Interviewer: The binder covers a patch of prohead protease made of strands, neighbouring loops and the end of a helix.

The target sequence is: MNLLNKLILETLTPLGVPVGFQKYSGQALTYITFHEYLQTGEEFEDDGEAFTGHYIQVDVWSKSDYSTLVAGIKQALKNAGFNRLDEADLYEPDTALYHKGIKFYYLEPKEV

The starting 74-residue minibinder is: QELSAAPAIAEAMRAFLARIREIIENGGDLGFNPESDEEDDAALREEHKGFEGMSYPNFRIVTRAYIRRLRRRQ

This is the structural model for those sequences.
Amino acid sequence: MNLLNKLILETLTPLGVPVGFQKYSGQALTYITFHEYLQTGEEFEDDGEAFTGHYIQVDVWSKSDYSTLVAGIKQALKNAGFNRLDEADLYEPDTALYHKGIKFYYLEPKEV
Amino acid sequence: QELSAAPAIAEAMRAFLARIREIIENGGDLGFNPESDEEDDAALREEHKGFEGMSYPNFRIVTRAYIRRLRRRQ
């Protein structure tokens, strides 16, 4: 697991629900998953692609109200340096779960 | 998949870092010390106020890394 994924996991774990990279295989009625869906190379003023843009989706899955958890996710990731892009409410009929997808961006310096 | 969901963040950083590069290359004063955690937070936070959509911790990390690289070129 790369350093950014470790940061996301460490940032979200204190929220008190299970957090899974890409998937969750347990029995909890409320859980979080996350994954990176795009990386871009970023160049600033002839420095080559010295930065990486990371696009992260965080998904909340729950049979019940998750509004407080979503607010906690947004604040925790903002404090850790993530930049919220957008979010969507979904319902997953196959699992009978409510689903919230929240997208974030993080600009990471590449190592020299 | 939304490939351009954050175009304004990167573009605003490009404009800001171009200004930082010009100041450093012309021997100007940045007005803040990116290597200090304590003394420069207020000044760097003031620069951050123009960056809606970018968190301060990410803004600070990118700015410090860019300036460090410029210093290595000199």

How do they meet?

Designer: The binder's first helix lies along target Leu85, Tyr105 and Phe44. A loop and the third helix cover target Gly81, Asn83, Leu107, Phe51 and Pro109. All structures and binding effects here come from computation, not measurement.

Interviewer: The first round changes the binder with Val62Ala, Arg69Leu and Arg73Trp. What happens?

Designer: It scores far below the start, with no reliable pose. Val62 originally rests on target Phe51 and Leu107, while Arg69 hydrogen bonds to the target backbone at Ala50 and Lys110. Alanine fills less space and leucine cannot make those bonds, so either could contribute.

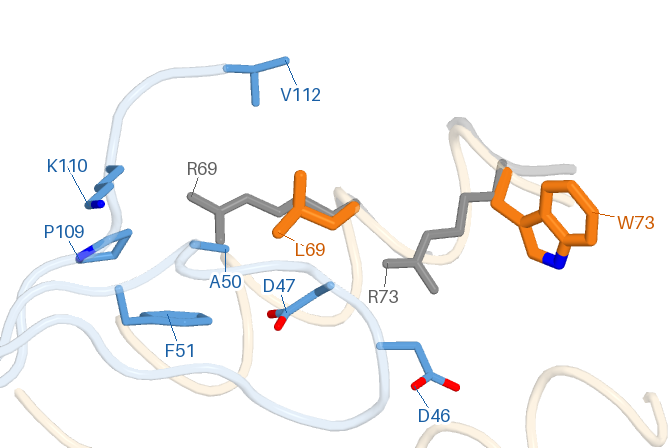
Arg69Leu and Arg73Trp overlaid on the earlier pose near target Asp46, Ala50 and Lys110, with old side chains gray, new ones orange and target residues blue. Throughout, dashed lines are the polar contacts of just the one model drawn; the text follows the consensus of the predictions, so the two can differ.

Interviewer: What about Ala18Arg, Pro57Ser and Arg69Phe?

Designer: The predicted effect is strongly negative, and the placement is uncertain. In the start, Ala18 touches target Glu45 and Pro57 touches target Gly81. Serine gives up proline's rigidity, and phenylalanine lacks Arg69's hydrogen bond donors, but their effects cannot be separated.

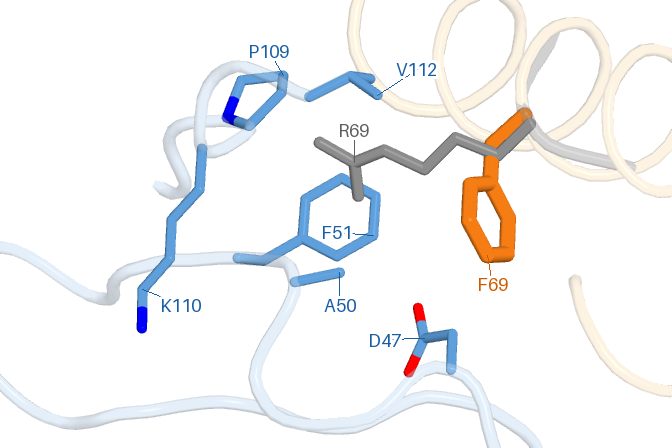
Arg69Phe overlaid on the earlier pose near target Ala50, Phe51 and Lys110.

Interviewer: And Ala5Leu, Ile9Val and Pro57Ser?

Designer: This scores far below the start, without a dependable pose. Ala5 only grazes the target, whereas Ile9 sits against target Asn83 and Tyr105. The shorter valine may leave a gap there, though Pro57 changes too.

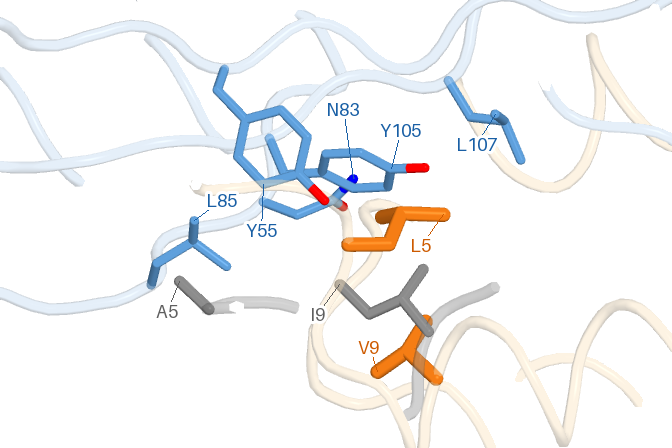
Ala5Leu and Ile9Val overlaid on the earlier pose near target Asn83, Leu85 and Tyr105.

Interviewer: Next come Ile9Leu, Arg14Ala and Ser55Ile.

Designer: The predicted effect is very negative, with no convincing complex. Arg14 originally forms a salt bridge with target Glu42 and bonds to the target's Glu43 backbone. Ser55 hydrogen bonds to target Gly81 and Asn83. Neither replacement has a polar side chain, which plausibly matters.

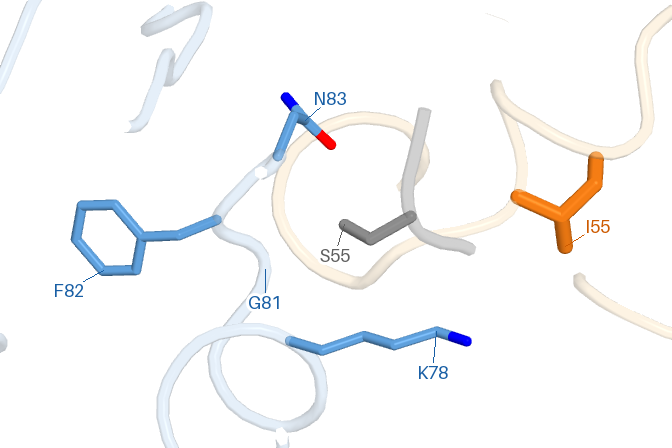
Ser55Ile overlaid on the earlier pose near target Gly81 and Asn83.

Interviewer: How do Asn58Gln and Ile61Arg fare?

Designer: They score far below the start and yield no trustworthy pose. Asn58 hydrogen bonds to target Asn83 and the target's Leu107 backbone, and glutamine may overshoot that spacing. Arginine also puts a charge where Ile61 meets nonpolar target Pro109.

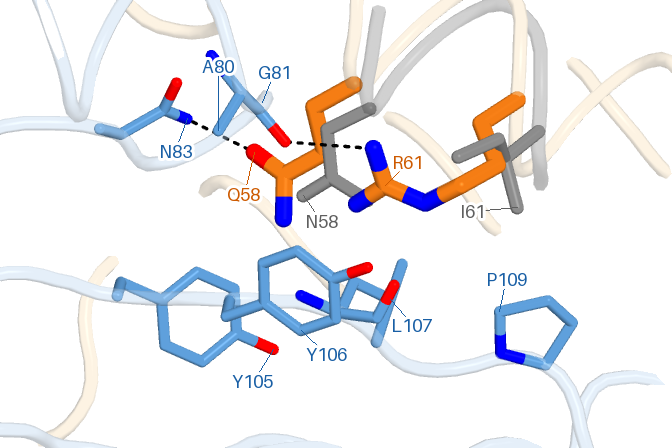
Asn58Gln and Ile61Arg near target Asn83, Leu107 and Pro109.

Interviewer: What do Ala10Val and Ile61Leu do?

Designer: The pair scores above the start and becomes the current lead. Ala10 hardly reaches target Phe44 and Tyr105, but valine presses against both rings. Leu61 keeps target Pro109 and adds target Tyr106, although binder Met54 and Asn58 each lose a contact. Closer nonpolar packing probably helps, at either site or both.

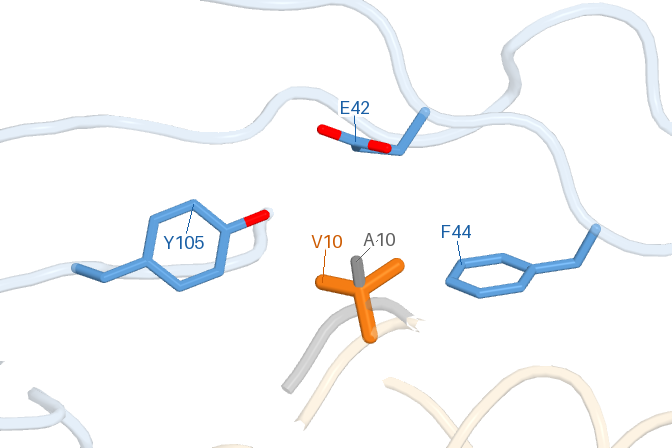
Ala10Val beside target Glu42, Phe44 and Tyr105.

Interviewer: What follows from Leu3Arg, Ala5Arg and Pro7Arg?

Designer: The predicted effect is positive, and all three carry forward into the current lead. Arg5 lies against target Leu85 and hydrogen bonds to its backbone, despite the like charge of target Arg84 nearby. Arg3 only brushes the target, and Arg7 loses proline's contact with target Tyr105. Binder Glu2 gains a hydrogen bond to target Tyr37 and touches target Leu85, so the helix tip may be better seated.

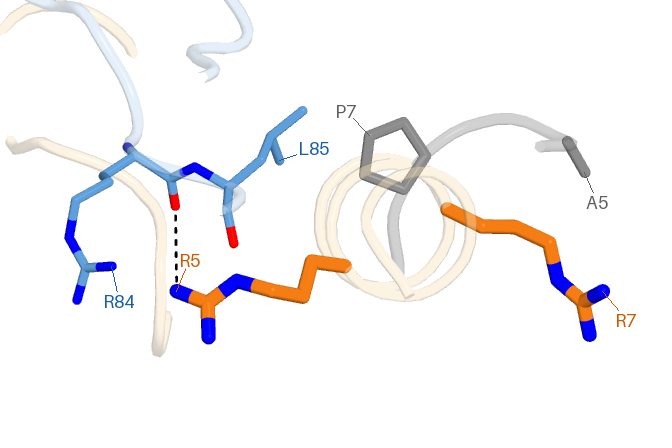
Ala5Arg and Pro7Arg near target Arg84 and Leu85, with the old binder overlaid on the new pose.

Interviewer: Then Ser55Gly, Arg69Asn and Arg72Glu?

Designer: That scores below the current lead. Gly55 keeps the backbone bond to target Asn83 but loses serine's other bonds, to that residue and target Gly81. The shorter Asn69 no longer bonds to target Ala50, and Glu72 makes no lasting contact. New packing elsewhere apparently fails to compensate.

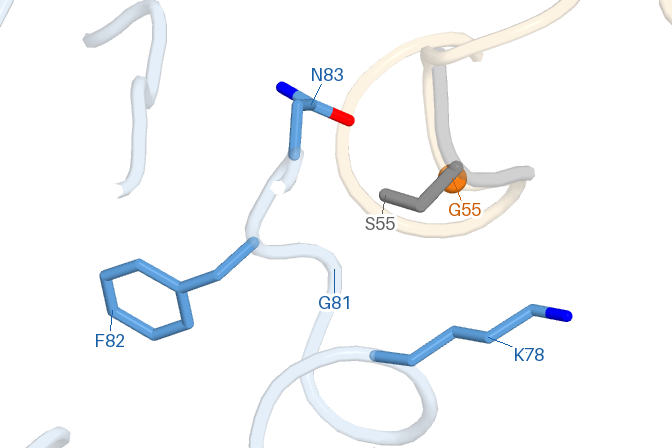
Ser55Gly beside target Gly81 and Asn83.

Interviewer: What about Ile23Thr with Asn33Asp?

Designer: The predicted effect is neutral, so the current lead stays. Neither position holds a contact with the target before or after, which probably explains the tolerance.

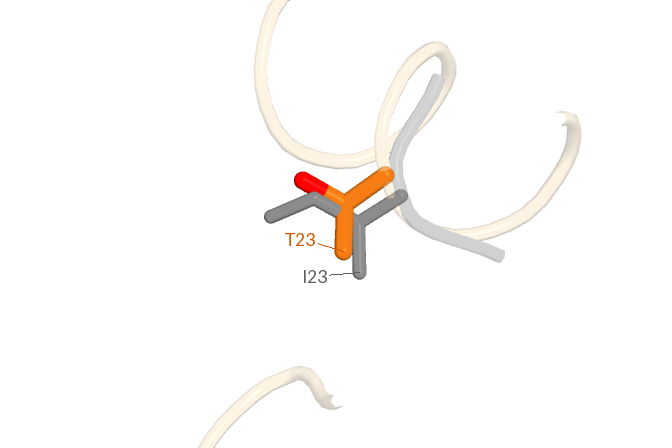
Ile23Thr, with no target residue close enough to draw.

Interviewer: The next round brings Arg3Lys, Asn58Tyr and Arg72Phe.

Designer: It scores far below the current lead, with no reliable placement. Arg3 and Arg72 only skim the target, so Asn58 is the likeliest suspect. A bulky ring would struggle to reproduce its bonds to target Asn83 and Leu107, though this substitution is not isolated.

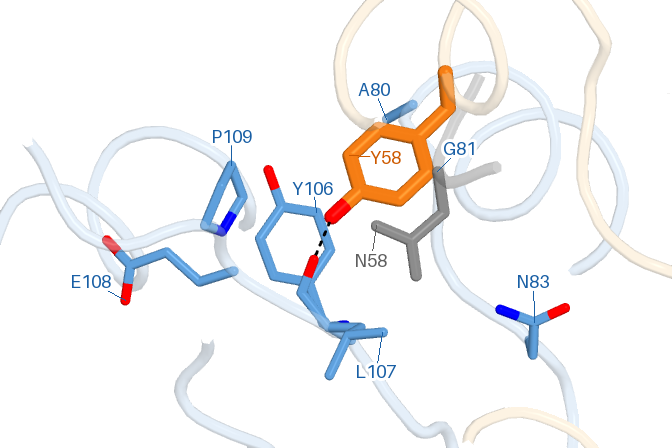
Asn58Tyr near target Gly81, Asn83 and Leu107.

Interviewer: And Ser4Glu with Ile23Thr?

Designer: These score about level with the current lead and are not kept. Old and new side chains alike lack stable target contacts, so the added charge seems to have no partner.

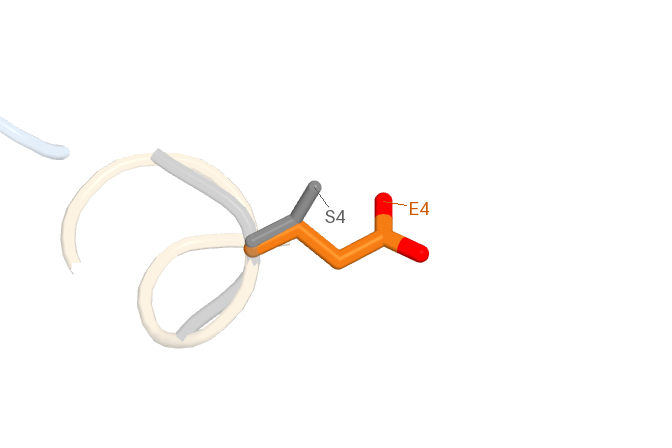
Ser4Glu, with no target residue near enough to show.

Interviewer: How about Met54Arg and Ala65Glu?

Designer: The predicted effect is strongly negative. Position 54 stays marginal. Glu65 touches target Phe51 and Pro109 as alanine does, but a carboxylate against those nonpolar groups probably pays for shedding water. Binder Ser55 also trades a bond to target Asn83 for one to the target's Lys78 backbone.

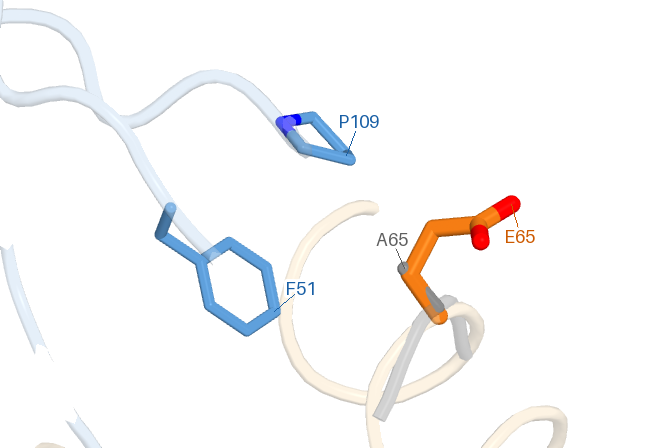
Ala65Glu beside target Phe51 and Pro109.

Interviewer: What happens with Pro57Ile, Val62Leu and Ala65Val?

Designer: They score below the current lead. Ile57 and Leu62 keep their predecessors' partners, but Val65 loses target Phe51. Binder Leu61 loses its packing on target Tyr106, and binder Arg69 its packing on target Ala50. The extra bulk may shift the third helix.

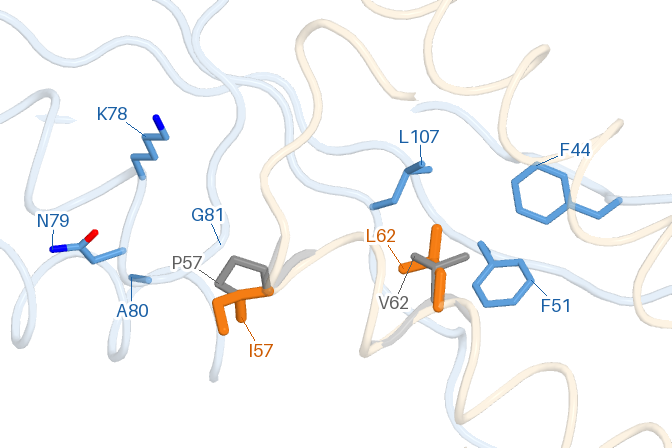
Val62Leu and Pro57Ile near target Phe51, Gly81 and Leu107.

Interviewer: And Ser55Leu, Arg69Phe and Leu70Asn?

Designer: The predicted effect is heavily negative. Leu55 loses all of serine's hydrogen bonds, Phe69 loses the bond to target Ala50, and position 70 remains out of contact. Binder Arg5 and Asn58 lose bonds too, suggesting a disturbance that spreads along the interface.

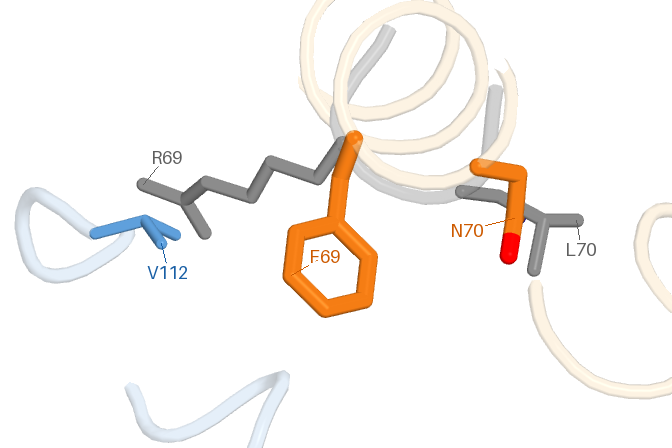
Arg69Phe and Leu70Asn near target Val112, with the old binder overlaid on the new pose.

Interviewer: What comes of Met13Ser, Arg14Met and Ser55Pro?

Designer: The variant scores far below the current lead. Ser13 gives up methionine's contact with target Phe44, while Met14 keeps that ring but loses the bond to target Glu43. Pro55 lies against target Lys78, Gly81 and Phe82, yet has no hydrogen bond donor. Packing seems a poor replacement for these polar links.

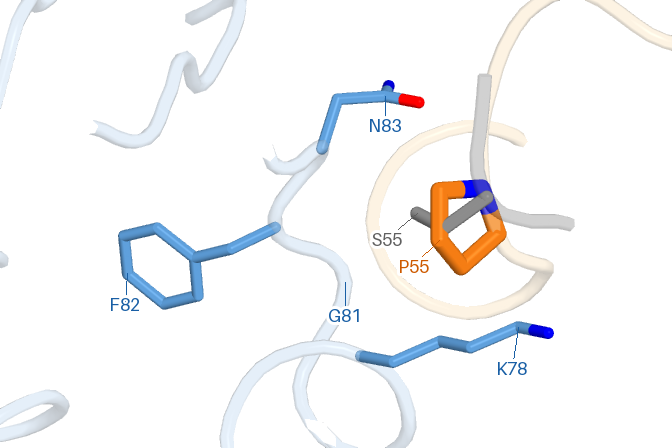
Ser55Pro near target Lys78, Gly81, Phe82 and Asn83.

Interviewer: What about Ala6Asn and Arg14Ile?

Designer: Their predicted effect is sharply negative. Alanine nestles against target Tyr55 and Tyr105, and asparagine adds a hydrogen bond to the former. However, Ile14 loses the bond to target Glu43, and binder Glu2 loses its salt bridge with target Lys103. A larger residue at position 6 may displace the helix tip.

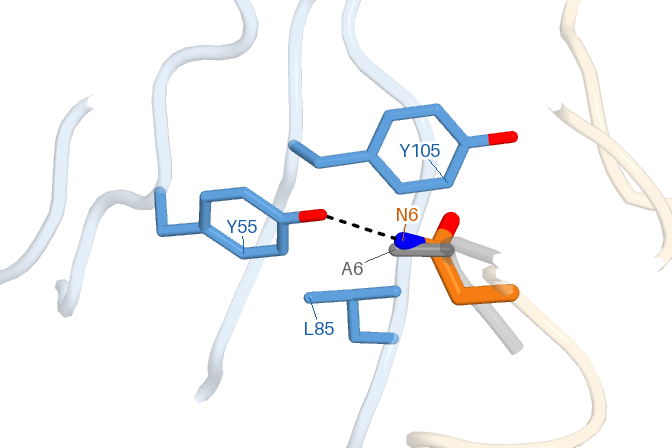
Ala6Asn among target Tyr55, Leu85 and Tyr105.

Interviewer: And Ala6Asp, Val10Tyr and Leu70Ala?

Designer: This round scores far below the current lead. Tyr10 adds hydrogen bonds to target Glu42 and Tyr105, but Asp6 loses alanine's snug fit and binder Glu2 loses its bond to target Tyr37. Position 70 still touches nothing on the target. Charge at 6 or bulk at 10 may unseat the helix.

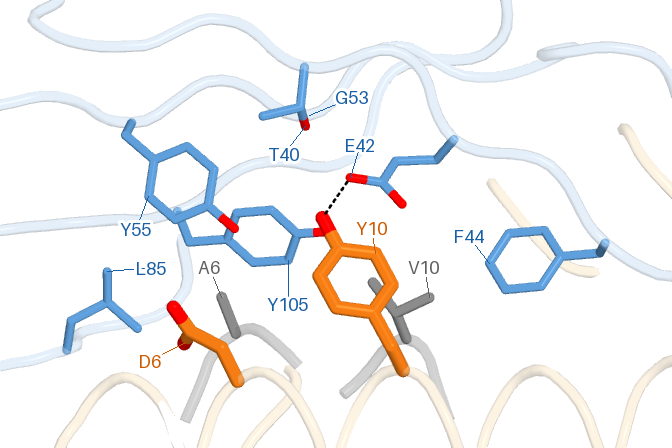
Val10Tyr and Ala6Asp near target Glu42, Phe44, Tyr55 and Tyr105.

Interviewer: Which design is best overall?

Designer: The one carrying Leu3Arg, Ala5Arg, Pro7Arg, Ala10Val and Ile61Leu. It scores far above the start, with a confidently predicted interface.

Its sequence is: QERSRARAIVEAMRAFLARIREIIENGGDLGFNPESDEEDDAALREEHKGFEGMSYPNFRLVTRAYIRRLRRRQ

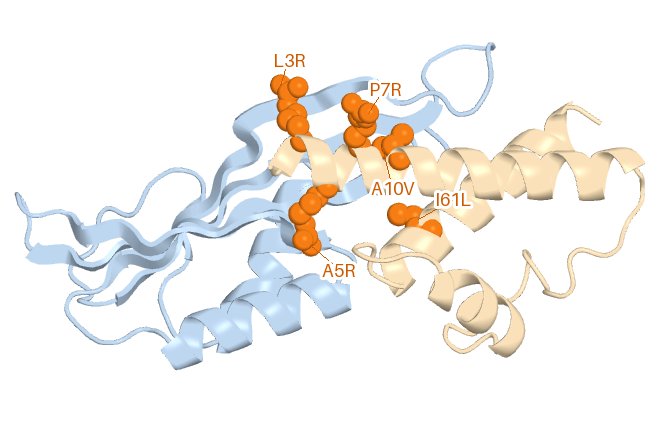
The whole final complex, with the target pale blue, the binder pale orange and side chains that differ from the start as orange spheres.

Interviewer: What does this target want from a binder?

Designer: Substitutions come in groups, so lessons about single positions are inferences. The predictions favor closely fitted nonpolar side chains. On the binder's first helix, Ala6, Ile9 and Val10 cover target Tyr105, while Met13 and Leu17 meet target Phe44. On its third, Leu61, Val62 and Ala65 cover the target's Pro109, Leu107 and Phe51.

They also favor well-placed polar partners, especially for the target's backbone. Binder Ser55 and Asn58 are short and bond around target Asn83. Binder Arg5, Arg14 and Arg69 reach the backbone at target Leu85, Glu43 and Ala50, respectively, and binder Glu2 pairs with target Tyr37 and Lys103.

They disfavor replacing those hydrogen-bonding residues with nonpolar ones, lengthening Asn58, or adding bulk or charge at binder positions 6 and 65. Binder positions 4, 23 and 33, which lack steady target contacts, appear tolerant but show no predicted gain.